Changing a minibinder against archaeal RNase P component 2

Target, RNase P component 2: MKKIKRHRYIYFEVSYVEDSLFCTHPELIQTIQKQTYKLYSKSTKELGLWVIYFDGTIGILKCYHKEKENVIKLLQSLTKIGIKTVIITTYKTSGTIQGISKKKLNYTH

Starting binder, 74 residues: GIIEIIKRIIKIIVSISLKLDRIHESLYEKRKKEEDEKKKEEYREMQLIIQDIDDVLKDMFYFLHYILFLLLNQ

Co-folded model of the target and the binder:
Amino acid sequence: MKKIKRHRYIYFEVSYVEDSLFCTHPELIQTIQKQTYKLYSKSTKELGLWVIYFDGTIGILKCYHKEKENVIKLLQSLTKIGIKTVIITTYKTSGTIQGISKKKLNYTH
Amino acid sequence: GIIEIIKRIIKIIVSISLKLDRIHESLYEKRKKEEDEKKKEEYREMQLIIQDIDDVLKDMFYFLHYILFLLLNQ
């Protein structure tokens, strides 16, 4: 019997040692996929993980609610994205997207 | 260009997924309040359909971001 899965949203920030270097959304995704496999022998799909917003510094992801702590540990374990040395800080989590942002995200231009 | 089109498609996929998440949570709340077991099962089946759609959107999201990665890192 297939189970109903609930999600958590995680707000995070990427800080760079070299201020002029920023990673792209696809670079972050590739790094997260590699780290997920390294730490857990799993795909990001198994964690329900996808980065729904990333502008180079601020990110929002969703994942299965039961995987929240594993994903936080994964993010905190990242020290490099490509050649860029980074520090990733998680600020808050929420069961809704509204609870994650004090300002609404612009999903269109 | 093609990169901007792909970025627009990704934004649409995310927007749809967020709307589906709201519906999924609304159905969760309806199931909690519902006493009729037949109606509870109907809400559960709707949630499962929404989950299947979101899984397809997730696959599309990752595929499109892989394409962007290739285009930007040639």

Two binder helices cover a site centred on the target's Trp50, Ile52 and Lys62. On one side lies the target's basic N-terminal stretch, Lys2 to Arg6, and on the other a helix bearing His25, Pro26 and Ile29. All structures and effects here come from prediction, not measurement, and real binding may differ. Each mutant is built on and compared with the reference, the best design so far.

Would you expect V14Y+R22L to loosen this binder's hold on the target?

Prediction: Yes, it loosens. On the binder's first helix, Tyr14 keeps contact with target Ile52 and adds Lys104, while Leu22 meets target Ile97. However, binder Ser17 loses its hydrogen bond to target Lys62, and binder Glu25 its salt bridge to target Arg6, which may outweigh the gains.

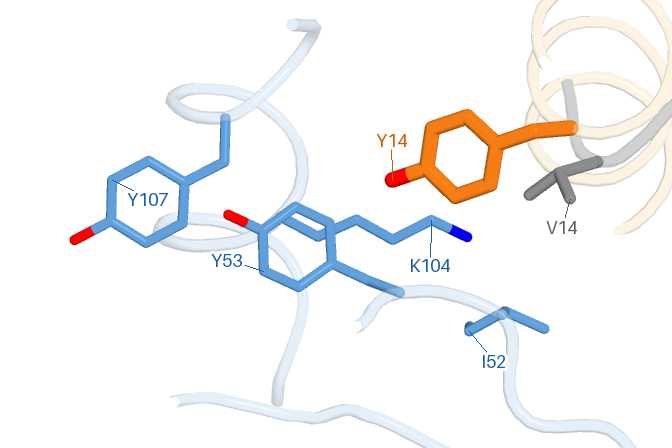
V14Y, with the old side chain gray, the new one orange, and target residues including Ile52 and Lys104 blue. In every panel, a dashed line is a polar contact in that particular model; the description keeps to bonds found in a majority of the models.

In what direction, if any, would D54E+L72I move binding?

Prediction: It stays about level. On the binder's second helix, Glu54 preserves the salt bridge to target Lys62, and residue 72 still only grazes target Pro26. The starting design remains the reference.

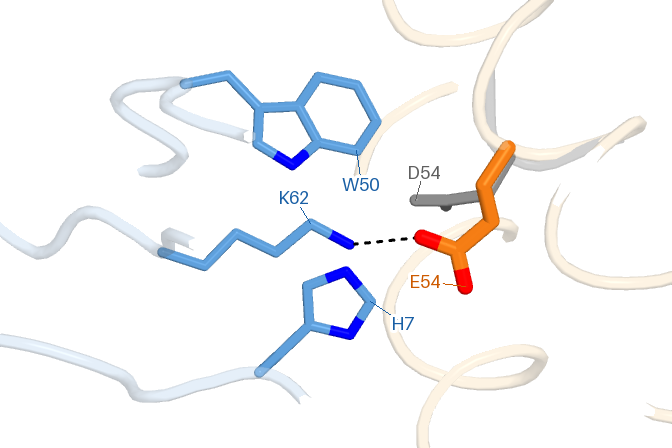
D54E beside target His7, Trp50 and Lys62.

What is the net effect of H65Q on binding?

Prediction: A net gain, and this mutant becomes the reference. Like the histidine, binder Gln65 hydrogen-bonds to target His25 and rests against His25 and Ile29, though it leaves Pro26. These contacts do not explain the gain.

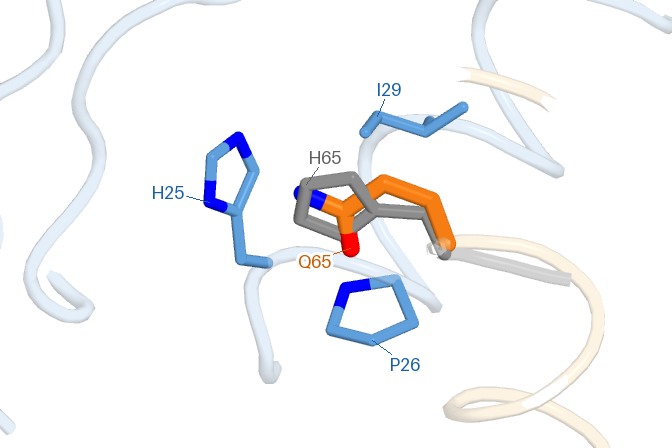
H65Q beside target His25, Pro26 and Ile29.

For binding, is K11L+Q65N an upgrade or a downgrade?

Prediction: A downgrade. Binder Asn65 keeps target Ile29 but loses His25 altogether, plausibly because its amide has a shorter reach. Binder residue 11 also loses faint contact with target Tyr107 and Thr108, so the blame cannot be firmly assigned.

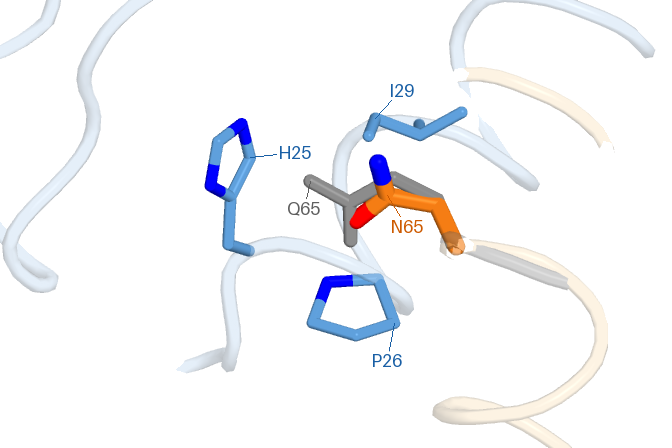
Q65N beside target His25, Pro26 and Ile29.

Would you expect D54Q to loosen the hold?

Prediction: No, it is essentially unchanged. Neutral Gln54 gives up the binder's salt bridge from this position to target Lys62, suggesting that the charge is dispensable. Binder Gln65 also loses its hydrogen bond to target His25, so that bond alone seems not to be decisive.

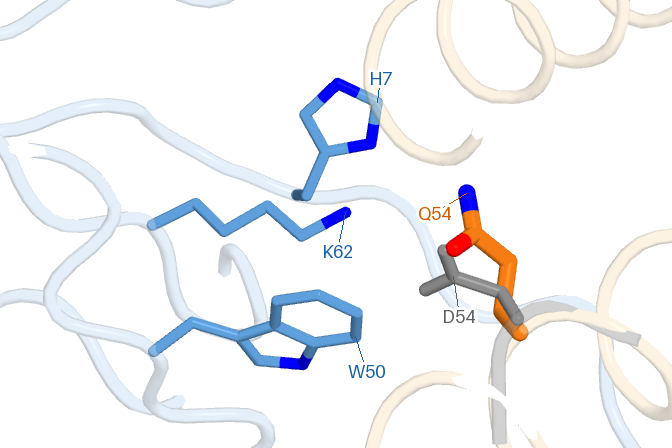
D54Q beside target His7, Trp50 and Lys62.

Which way, if any, would K32E+K58Y move binding?

Prediction: Upward, and both changes join the reference. Binder Lys58 lies against target Trp50; Tyr58 also covers target Lys45 and hydrogen-bonds to Thr44 and the backbone of Thr44, Lys45 and Leu49. Binder Asp55 gains a salt bridge to target Lys45. Binder residue 32 has no lasting target contact either way, so the ring is the likelier cause, though it is not tested alone.

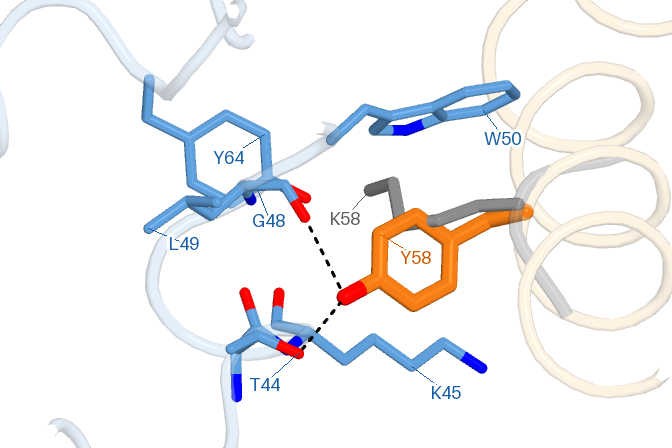
K58Y among target Thr44, Lys45, Leu49 and Trp50.

What is the net effect of altering the reference with Y58I+F69S?

Prediction: A net loss in binding. Binder Ile58 still meets target Lys45 and Trp50 but lacks tyrosine's hydrogen bonds. Binder Ser69 exchanges a ring's contact with target Pro26, Glu27 and Gln30 for a hydrogen bond to Gln30. Losing either aromatic surface could be responsible.

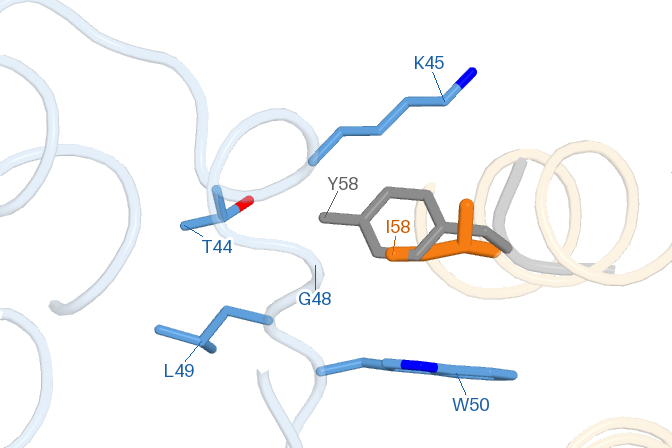
Y58I among target Thr44, Lys45, Leu49 and Trp50.

Is Q51W+F69T an upgrade or a downgrade for binding?

Prediction: A large downgrade. Binder Gln51 hydrogen-bonds to the backbone of target Lys3 and Lys5, whereas bulky Trp51 merely leans on Lys2 and Lys5. Binder Thr69 hardly reaches target Pro26 and Gln30. Both losses may contribute.

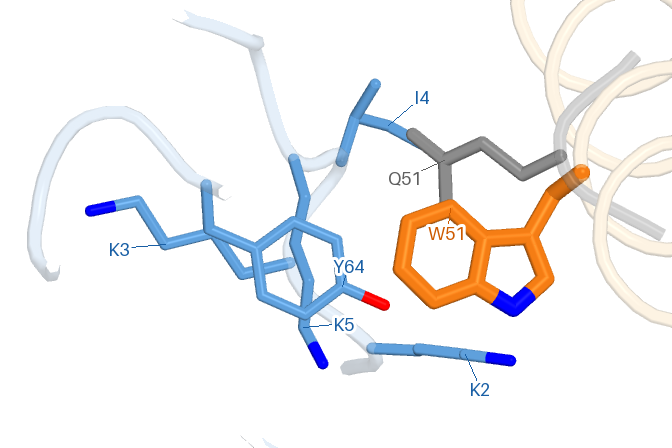
Q51W beside target Lys2, Lys3, Ile4 and Lys5.

Would you expect F69Y to loosen the binder's grip?

Prediction: No, the grip is much the same. Binder Tyr69 covers target Pro26, Glu27 and Gln30 just as phenylalanine does, suggesting that the ring does the work and the hydroxyl adds little. The reference keeps Phe69.

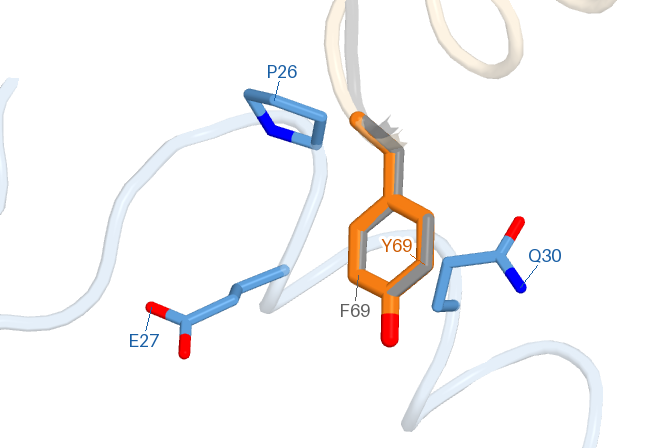
F69Y beside target Pro26, Glu27 and Gln30.

In what direction, if any, would D54E alone move binding?

Prediction: It stays put. The binder's longer acid still pairs with target Lys62, and the extra reach brings no evident benefit. The reference keeps Asp54.

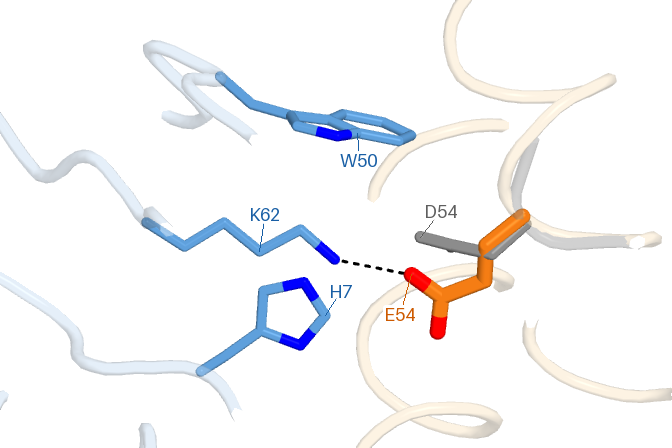
D54E with target His7, Trp50 and Lys62.

What is the net effect of D21E+Q51V on binding?

Prediction: A net loss. Binder Glu21 trades aspartate's hydrogen bond to target Tyr9 and salt bridge to Lys62 for a hydrogen bond to His7. Binder Val51, short and nonpolar, loses the bonds to the target backbone and only brushes Lys2. This mutant cannot separate the two effects.

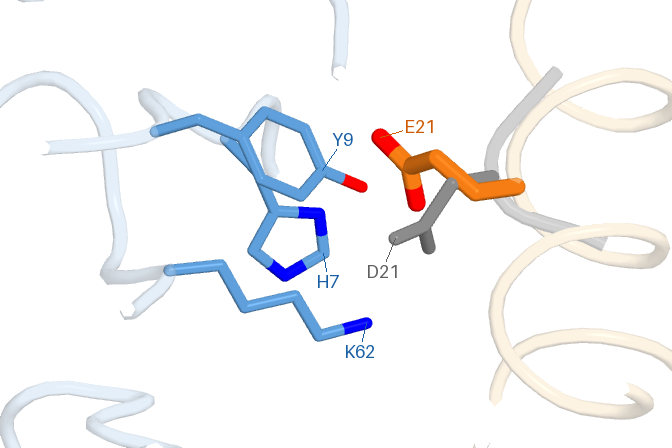
D21E beside target His7, Tyr9 and Lys62.

For binding, is Q47M an upgrade or a downgrade?

Prediction: Neither; it is a sideways move and is not kept. Both binder side chains rest against target Ile4, a contact that apparently needs no amide.

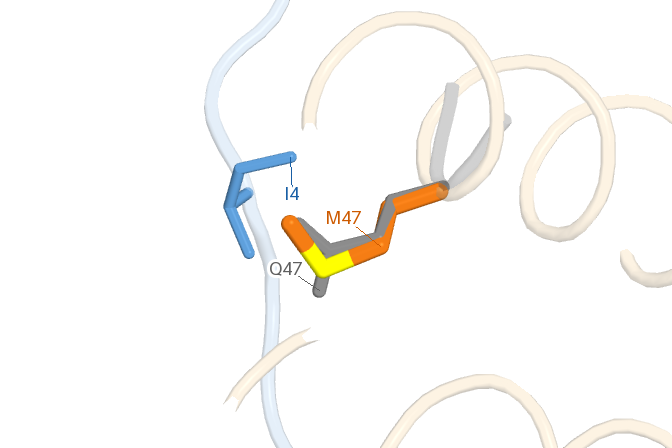
Q47M beside target Ile4.

Would you expect D21E alone to loosen the hold?

Prediction: No, the hold is about the same, and the reference stands. Binder Glu21 again switches from target Tyr9 and Lys62 to His7. Since this is tolerated, the earlier loss points to Q51V, alone or in combination.

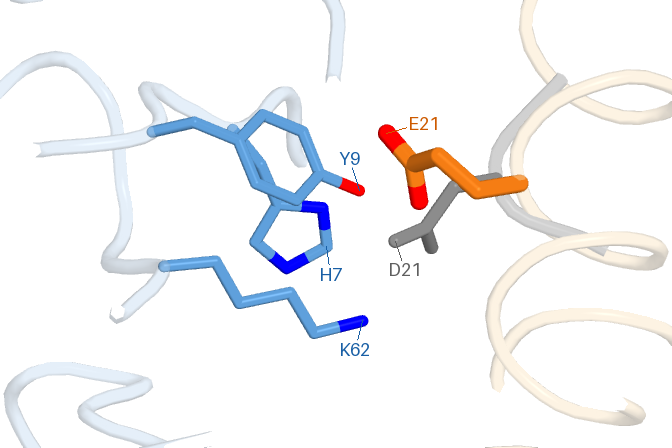
D21E with target His7, Tyr9 and Lys62.

Which way, if any, would D55Q+Y58F move binding?

Prediction: Neither way, and neither change is kept. Binder Phe58 loses tyrosine's hydrogen bonds but nestles against target Lys45, Gly48, Leu49 and Trp50. Binder Gln55 swaps the salt bridge with target Lys45 for a hydrogen bond to Tyr64. The ring may matter more than its hydroxyl, although the changes could offset each other.

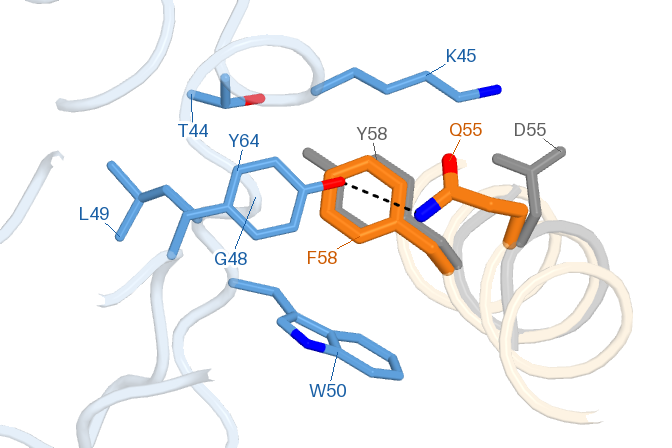
D55Q+Y58F among target Lys45, Leu49, Trp50 and Tyr64.

What is the net effect of giving the reference Y62M?

Prediction: A net gain in binding, making this the new reference. Binder Met62 retains contact with target Ile29 and Gln33 while giving up a hydrogen bond to the Leu49 backbone. A flexible nonpolar chain may fit more comfortably here, but the contacts alone do not show why.

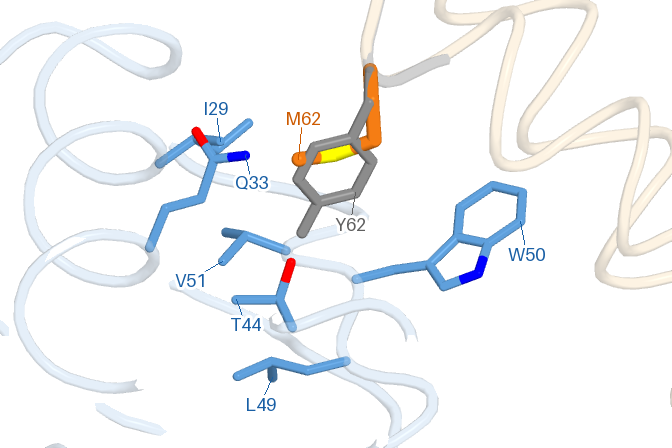
Y62M among target Ile29, Gln33 and Leu49.

Is F69H an upgrade or a downgrade for binding?

Prediction: Neither, so the binder keeps Phe69. Histidine stays against target Pro26 and Gln30, though not Glu27, consistent with various flat rings suiting this surface.

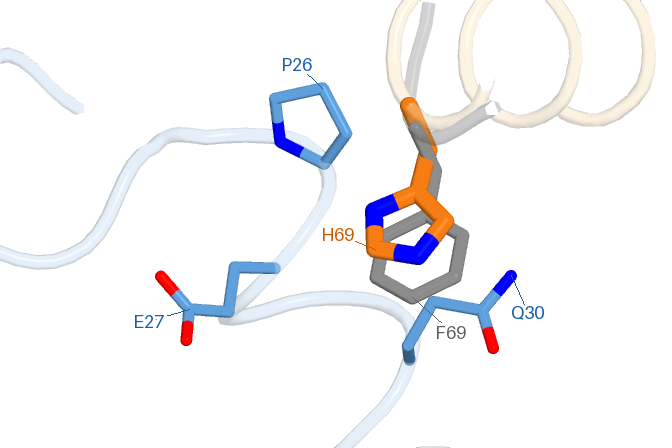
F69H beside target Pro26, Glu27 and Gln30.

Would you expect D52N to loosen the hold?

Prediction: No, it hardly shifts, and the reference stands. Binder Asn52 loses the salt bridge to target Lys2 and only skims it. A charge pair with a terminal loop may be worth little, since water competes for both partners.

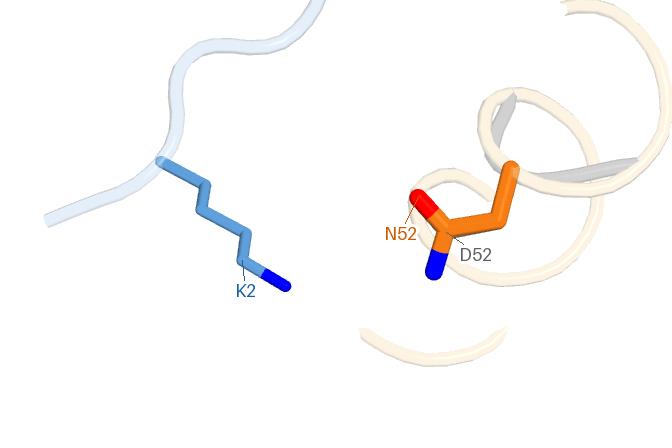
D52N beside target Lys2.

In what direction, if any, would R31M+F61I move binding?

Prediction: Downward. Binder Phe61 spans target Ile29 and Trp50, while the smaller Ile61 reaches only Trp50, and binder Ile13 loses its own contact with that tryptophan. Binder residue 31 gives up just a glancing touch on target Ile4, so F61I is the likelier cause, though it is not isolated.

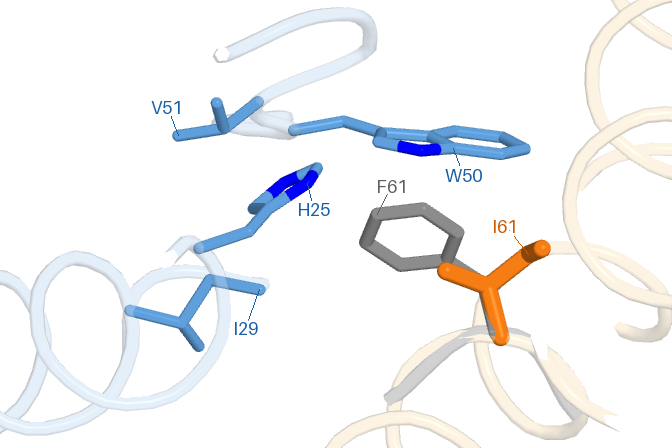
F61I among target His25, Ile29, Trp50 and Val51.

The best design overall carries K32E+K58Y+Y62M+H65Q. It is predicted to bind far better than the start, with a confidently modelled interface.

Final binder: GIIEIIKRIIKIIVSISLKLDRIHESLYEKREKEEDEKKKEEYREMQLIIQDIDDVLYDMFMFLQYILFLLLNQ

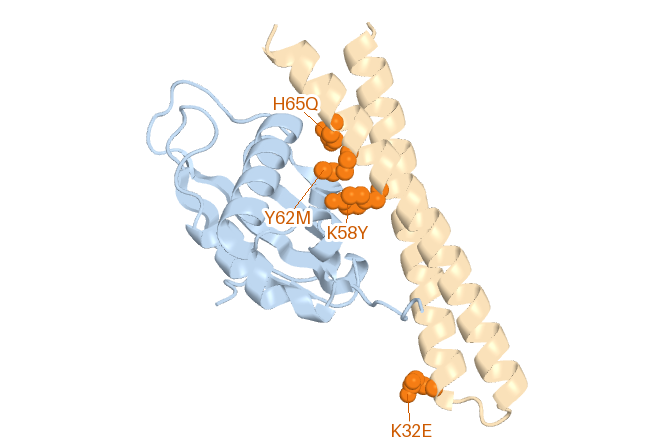
The final complex, with the target pale blue, the binder pale orange and side chains that differ from the start as orange spheres.

What does this target want from a binder? The predictions favor broad nonpolar cover over target Trp50 and Ile29, supplied by aromatic rings at binder positions 58 and 61 and methionine at 62. They also favor glutamine at binder position 65 to reach target His25, a ring at binder position 69 over target Pro26 and Gln30, and binder Gln51 to hydrogen-bond with the target's N-terminal backbone. Only the gains from the binder's Met62 and Gln65 come from single changes; the other preferences rest partly on paired ones.

The predictions are tolerant of the replacements tried at binder positions 21, 47, 52 and 54, even when a salt bridge disappears. With the same caution about pairs, they argue against replacing the binder's rings at 58, 61 or 69 with small or branched side chains, shortening Gln65, making position 51 hydrophobic, or combining tyrosine at 14 with leucine at 22.